User: The target is a DUF2007 domain-containing protein from Halobacillus, or possibly one domain of it: MPIGNWFDQTQWELLFSTDDLNDYYGRLGTLKNEGIEVKTKTLSSGSAHGGGASIACIYQVFVRKPILHQASEALEM

The starting design is a 74-residue minibinder: SSEELALKKILKKIAKALEKAAKTAPKKTSAKYIGVALHVSEFIDSDPSGVNQVIAVLKNNPDAQRVALKAVND

Predicted complex (target, then binder):
Amino acid sequence: MPIGNWFDQTQWELLFSTDDLNDYYGRLGTLKNEGIEVKTKTLSSGSAHGGGASIACIYQVFVRKPILHQASEALEM
Amino acid sequence: SSEELALKKILKKIAKALEKAAKTAPKKTSAKYIGVALHVSEFIDSDPSGVNQVIAVLKNNPDAQRVALKAVND
């Protein structure tokens, strides 16, 4: 059955990505308030070894593929 | 240190008060309370002196600040 593959229903899809902590937590709060299951990932490109260098972080939120449109509508995207 | 533990306890109390307040708040306010509570919780875990970071977060969220101040004064 190529259409309606059940593995697609379990796949995590990127909902949004941001480098702004306030944006990240604001949207995350909305999703959690709606009862939407999320997976989060933080990508950092910096090294703490570098001393005074700032660590650049990208905050990513994933949702299950079948609820991508629901989650996008909850965030008014 | 005992000061860090006391601050951590206060910050956890704030996060829990926001989560509790979210249960009875209008939807948009509830989402903000949950978001601030999540943000505060991450500062507690990543920075032992996290009070300054929590103050900054609360300055951007006046309703959440009011909830936090009440919780601290209780």

Where do they meet?

Expert: The site is mainly a helical stretch of the target, from L21 to E34. The binder lays its second helix against it. Binder H39 and L38 cover target L21, Y25, L28 and K32, while binder I34 and A31 rest on target G29, T30, K32 and N33. Binder S30 hydrogen-bonds to target N33, and binder K27 forms a salt bridge with target E34.

All structures and binding effects here are computed, not measured, and reflect how a model judges the interface. Each candidate mutates the binder and is compared with the baseline, the best design so far.

User: What would you expect K27R+S30Q+I34N to do to binding strength, if anything?

Expert: Probably weaken it. The candidate has no reliable modelled placement on the target. Arginine keeps the charge that pairs with target E34, glutamine lengthens the side chain facing target N33, and asparagine puts a polar group where I34 lies against target G29, K32 and N33. Any of these could be responsible.

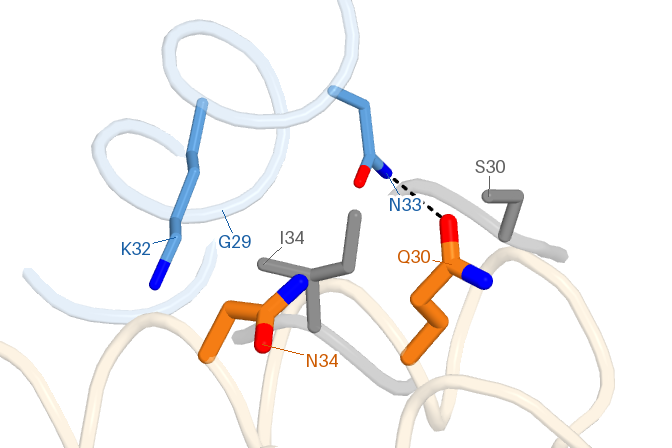
Binder I34N and S30Q near target G29, K32 and N33, with old side chains gray, new ones orange and target residues blue. The close-ups each come from a single predicted structure, whose polar contacts are dashed; some don't hold up in repeat predictions, and the text doesn't count them.

User: Predict the consequence of G35E for target engagement.

Expert: Probably weaker engagement. Binder G35 only grazes target Y25 and G29, and with glutamate no dependable complex emerges. Glycine may mark a spot where the helices pass too closely for a long, charged side chain.

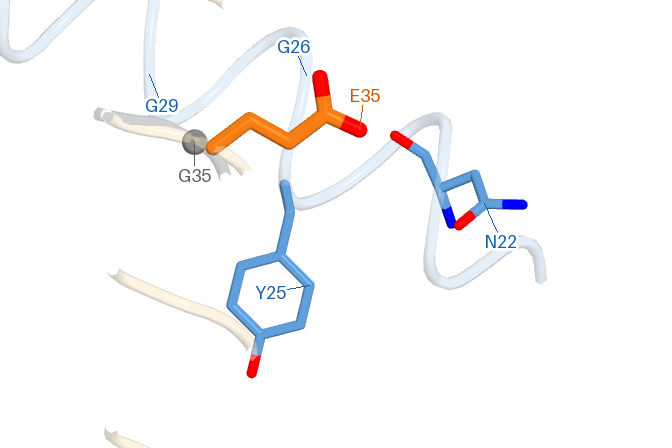
Binder G35E, laid onto the earlier design's pose, near target N22, Y25, G26 and G29.

User: Where does S30A land relative to the baseline?

Expert: Above it in the predictions, so it becomes the baseline. The serine's hydrogen bond to target N33 gives way to a faint touch, and binder K27 now has a backbone hydrogen bond with N33. Alanine favors helices more than serine does, which may outweigh the lost bond.

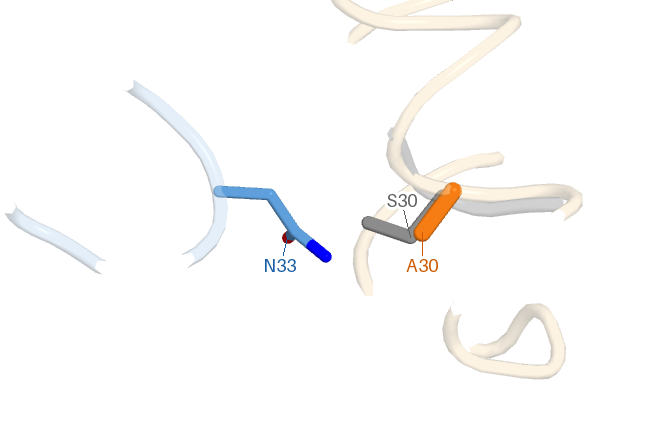
Binder S30A beside target N33.

User: Statement: L38N would impair recognition of the target. True?

Expert: True, recognition is predicted to suffer badly. Binder L38 nestles against target Y25, L28 and K32, whereas the asparagine candidate cannot be placed with confidence. An aromatic ring, a leucine and a lysine's carbon stem offer a greasy surface that probably suits a small amide poorly.

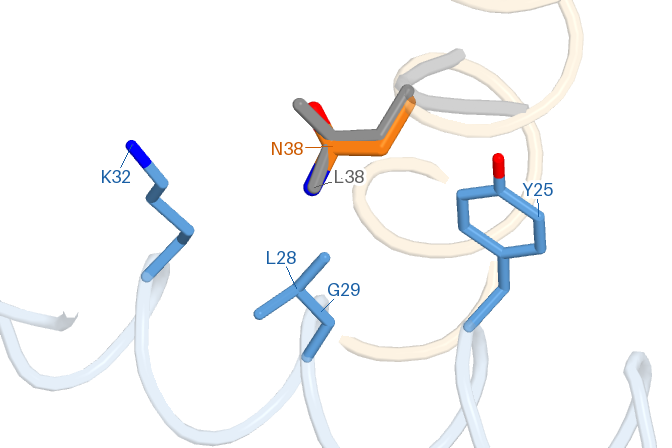
Binder L38N, laid onto the earlier design's pose, near target Y25, L28, G29 and K32.

User: Is the K27Y+I34K+E42A version a better binder than the baseline?

Expert: No, it is predicted to be a far poorer one, with no trustworthy pose. Tyrosine cannot keep the salt bridge to target E34, and lysine brings a charge to the position covering target G29 and N33, close to the like-charged target K32. Binder E42 has only a glancing contact with target Y25 to lose. The separate effects are unresolved.

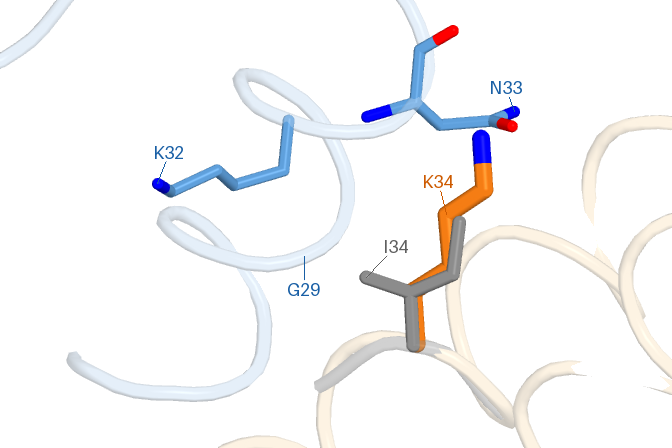
Binder I34K, laid onto the earlier design's pose, near target G29, K32 and N33.

User: Pick the word for G35F's binding: stronger or weaker?

Expert: Weaker, by a large predicted margin. Glycine's light contact with target Y25 and G29 is replaced by no well-defined arrangement at all. Since an uncharged ring fares badly as well as glutamate, lack of room is a likelier explanation than charge alone.

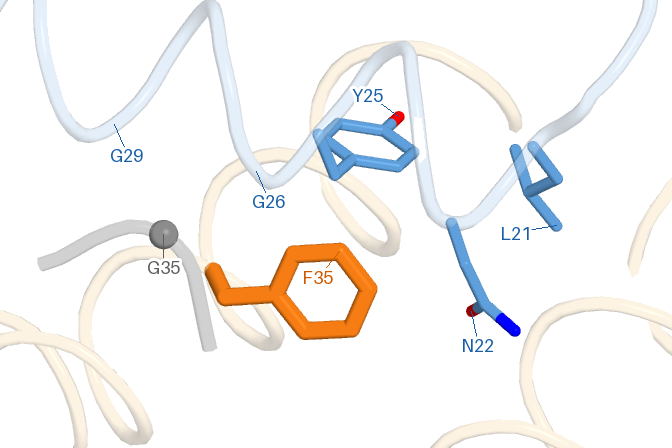
Binder G35F near target L21, N22, Y25, G26 and G29.

User: What should K27Q do to the strength of binding?

Expert: Probably weaken it greatly. Binder K27 makes a backbone hydrogen bond with target N33 and a salt bridge with target E34, and with glutamine the model finds no convincing fit. Glutamine is still long and polar but is neutral, so this single mutation suggests that the charge pair helps locate the helix.

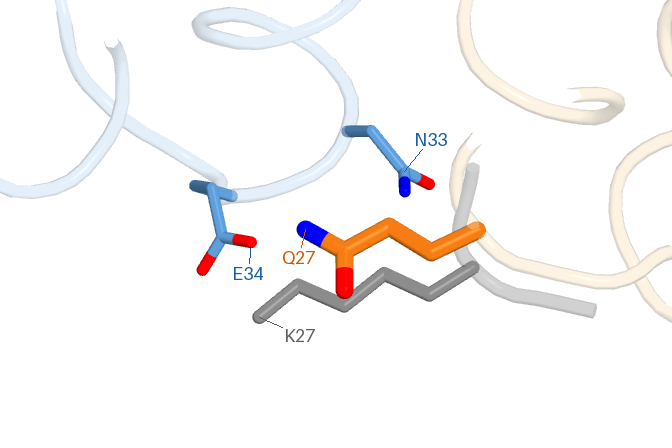
Binder K27Q, laid onto the earlier design's pose, near target N33 and E34.

User: What does L38Q mean for target engagement?

Expert: Probably much weaker engagement, and the binding geometry becomes uncertain. Glutamine reaches further than asparagine but still presents an amide to target Y25, L28 and K32. Together, the two results suggest that this position needs a hydrophobic side chain.

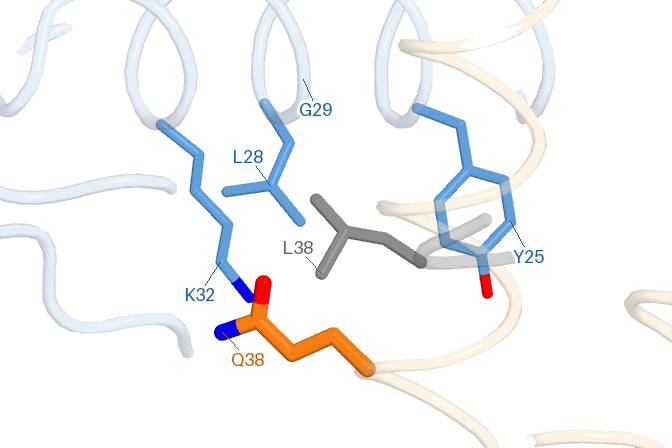
Binder L38Q near target Y25, L28, G29 and K32.

User: Where does H39A fall against the baseline?

Expert: Far above it in the predictions, and it is carried forward. Histidine leans on target L21 and Y25, while alanine keeps only Y25. However, contacts appear elsewhere: binder E42 hydrogen-bonds to target Y25, and on the third helix, binder V57 meets target L21 and binder N60 meets target N22. The histidine ring may have been propping the surfaces apart, so that trimming it lets more of the binder settle in.

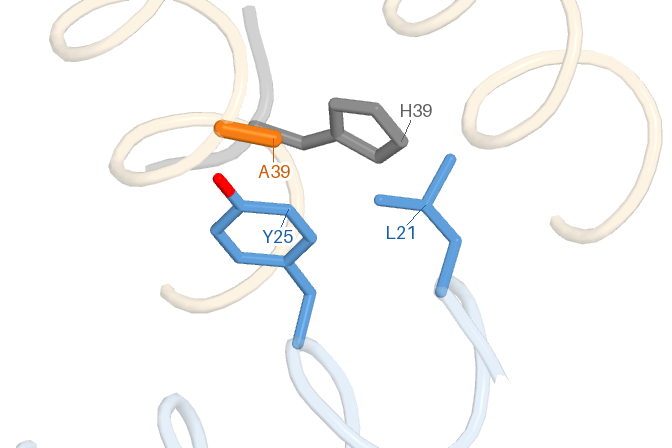
Binder H39A near target L21 and Y25.

User: True or false: I34A would impair recognition.

Expert: True, and the predicted loss is large. Isoleucine spans target G29, K32 and N33, but alanine reaches only G29. The backbone hydrogen bond between binder K27 and target N33 also disappears. Here the bulk seems useful, covering the flat spot at the target's glycine and steadying that end of the helix.

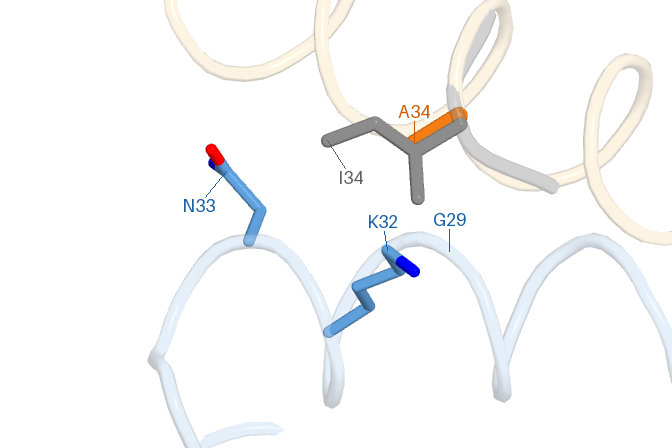
Binder I34A near target G29, K32 and N33.

User: Does A31L+E42D+N60A make a better binder than the baseline?

Expert: No, a much poorer one is expected, and its position on the target is unresolved. Leucine may crowd the spot where binder A31 meets target T30. Aspartate shortens the side chain that bonds to target Y25, and alanine removes the amide lying against target N22. No one mutation can be singled out.

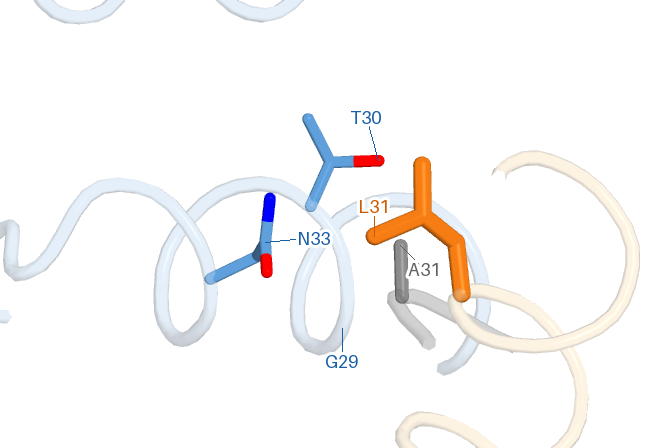
Binder A31L near target G29, T30 and N33.

User: Stronger or weaker for A39L+E42Y+F43V?

Expert: Much weaker, as modelled. Leucine still contacts target Y25, but the new tyrosine only brushes it, losing glutamate's hydrogen bond. Binder position 43 has no persistent contact either way. Binder V57 and N60 also lose hold of target L21 and N22. That fits the idea that bulk at 39 keeps the third helix away, though the other mutations may contribute.

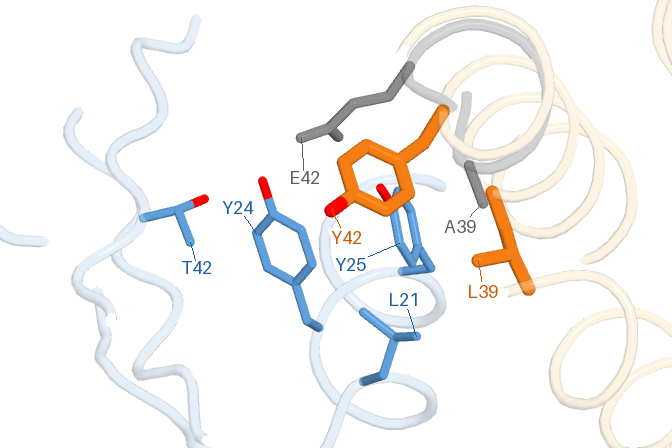
Binder A39L and E42Y near target L21, Y24, Y25 and T42.

User: What effect on binding do you expect from G35L?

Expert: Probably a severe weakening, with no credible bound pose. Leucine is hydrophobic and favors helices, yet like glutamate and phenylalanine it seems too large for the gap glycine leaves beside target Y25 and G29.

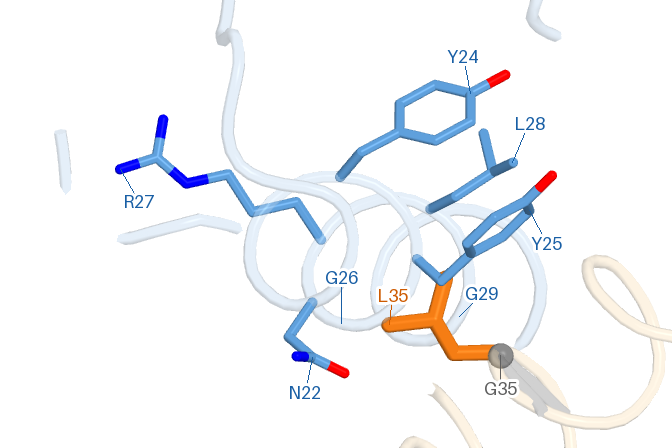
Binder G35L, laid onto the earlier design's pose, near target N22, Y25, G26 and G29.

User: Predict how E42P affects engagement.

Expert: Probably far weaker engagement. The hydrogen bond from binder E42 to target Y25 is lost, leaving a marginal contact. Proline also lacks the backbone NH a helix relies on, so the cost may come from both the missing bond and a disturbed second helix.

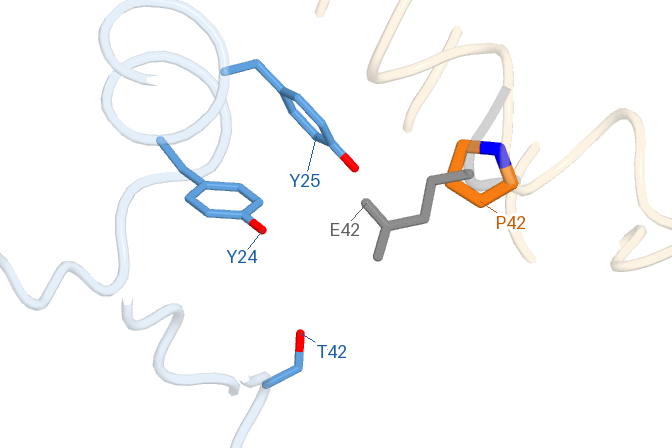
Binder E42P near target Y24, Y25 and T42.

User: Where does A30L+E42T+V57F rank relative to the baseline?

Expert: Far below it in the predictions, with no settled binding mode. Leucine adds bulk where alanine just skims target N33, threonine may not reach the hydroxyl of target Y25, and phenylalanine may overfill valine's place against target L21. These explanations cannot be separated.

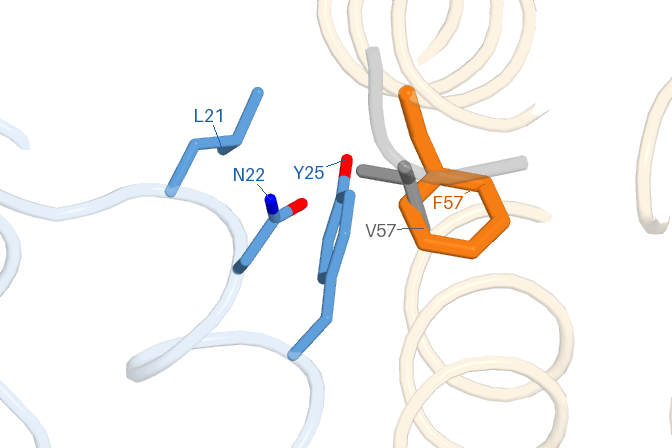
Binder V57F near target L21, N22 and Y25.

User: Statement: G35S+F43M+A56G would impair recognition. True?

Expert: True, a large impairment is predicted, and no pose is well supported. Even serine may be too much beside target Y25 and G29. But glycine could also loosen the third helix, where binder A56 lightly touches target L21 and N22, and replacing binder F43, which has no lasting target contact, could affect the binder's own fold.

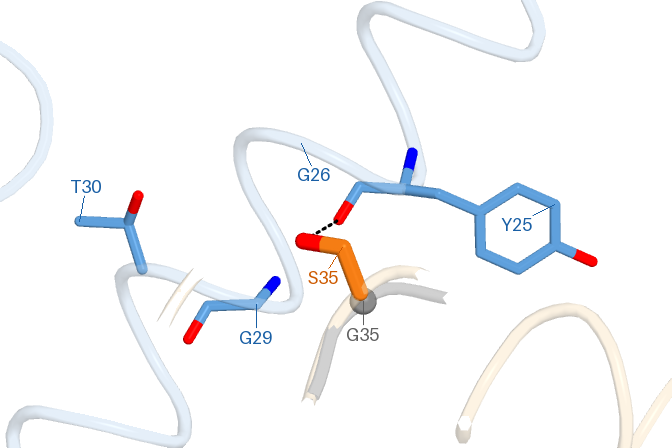
Binder G35S near target Y25, G26, G29 and T30.

User: Is the L38I+E42D+Q53H version a better binder than the baseline?

Expert: Yes, it is predicted to be better, and it becomes the baseline. Isoleucine keeps leucine's hydrophobic contacts with target Y25, L28 and K32. Aspartate retains the hydrogen bond to target Y25 and also rests against that residue. Histidine takes over glutamine's contact with target L21, and binder V57 now reaches Y25 too.

A snugger fit around Y25 may explain the gain, but no mutation earns the credit alone. E42D also appears in the much weaker A31L+E42D+N60A candidate, so its company evidently matters.

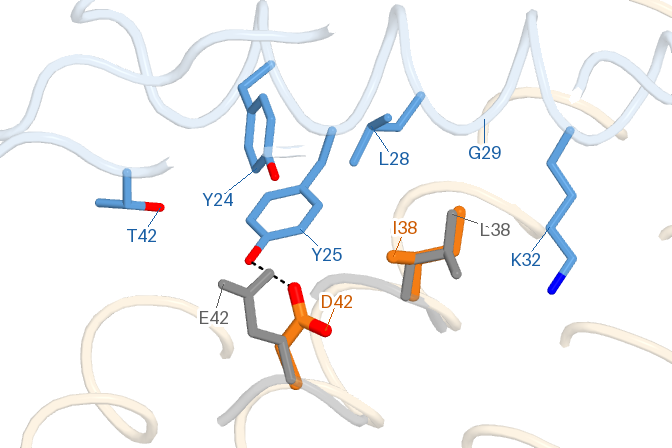
Binder L38I and E42D near target Y24, Y25, L28, G29, K32 and T42.

User: Which word fits A15K's binding: stronger or weaker?

Expert: Neither; it is predicted to be about equal, and the baseline stays. Position 15 is on the binder's first helix, and neither residue there holds a contact with the target. Binder F43 does gain a contact with target Y25, without an evident benefit.

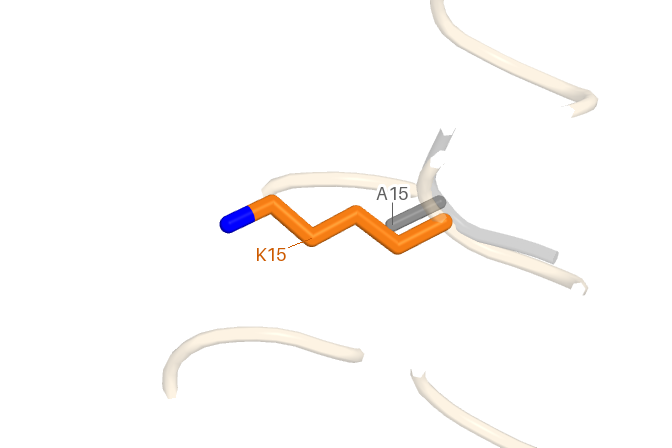
Binder A15K, with no target residue close enough to be drawn.

User: What, if anything, would E3D do to binding strength?

Expert: Probably nothing, so it is not kept. It shortens an acidic side chain near the start of the binder's first helix, with no stable target contact before or after.

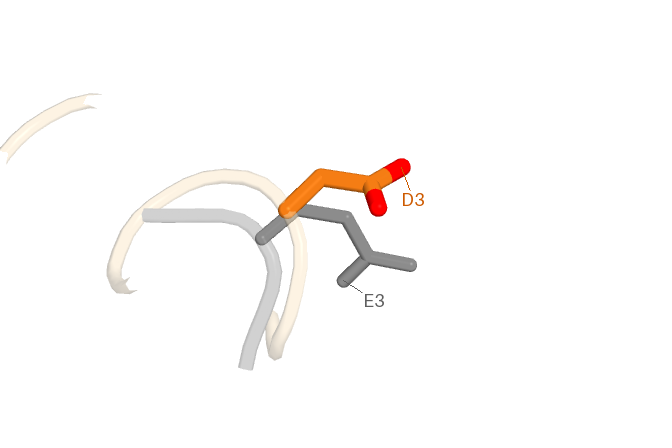
Binder E3D, with no target residue near enough to show.

User: Which design comes out best overall?

Expert: The one carrying S30A+L38I+H39A+E42D+Q53H. It has a confidently modelled interface and is predicted to bind far better than the start.

Its sequence is: SSEELALKKILKKIAKALEKAAKTAPKKTAAKYIGVAIAVSDFIDSDPSGVNHVIAVLKNNPDAQRVALKAVND

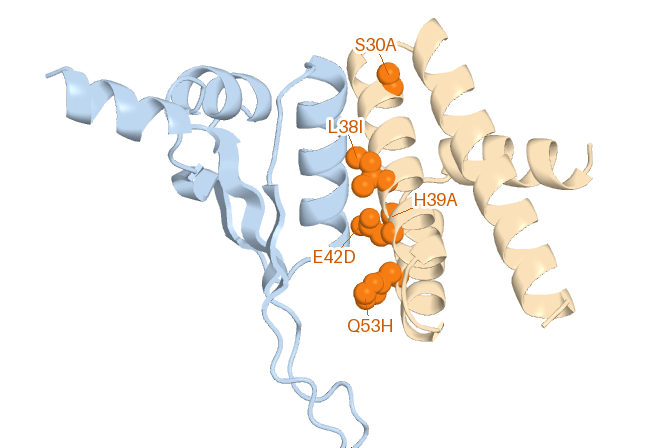
The whole final complex, with the target pale blue, the binder pale orange and side chains that differ from the start as orange spheres.

User: So what does this target want from a binder?

Expert: The predictions favor a helix lying close along the target's Y25 to E34 stretch. Binder K27 supplies a positive charge for target E34. Sizeable hydrophobic side chains belong at binder 34, where isoleucine covers target G29, K32 and N33, and at 38, where leucine or isoleucine meets target Y25, L28 and K32.

Around these, small residues are favored: glycine at binder 35 and alanine at 30 and 39, with A31 against target T30 less directly tested. An acidic residue at binder 42 hydrogen-bonds to target Y25. On the third helix, H53, V57 and N60 extend the interface over target L21, N22 and Y25, although their individual worth is not isolated.

The predictions argue against neutralizing binder 27, shrinking 34, placing polar amides at 38, adding bulk at 35 or 39, and putting proline at 42. The mutations tried on the first helix, away from the interface, make no clear predicted difference.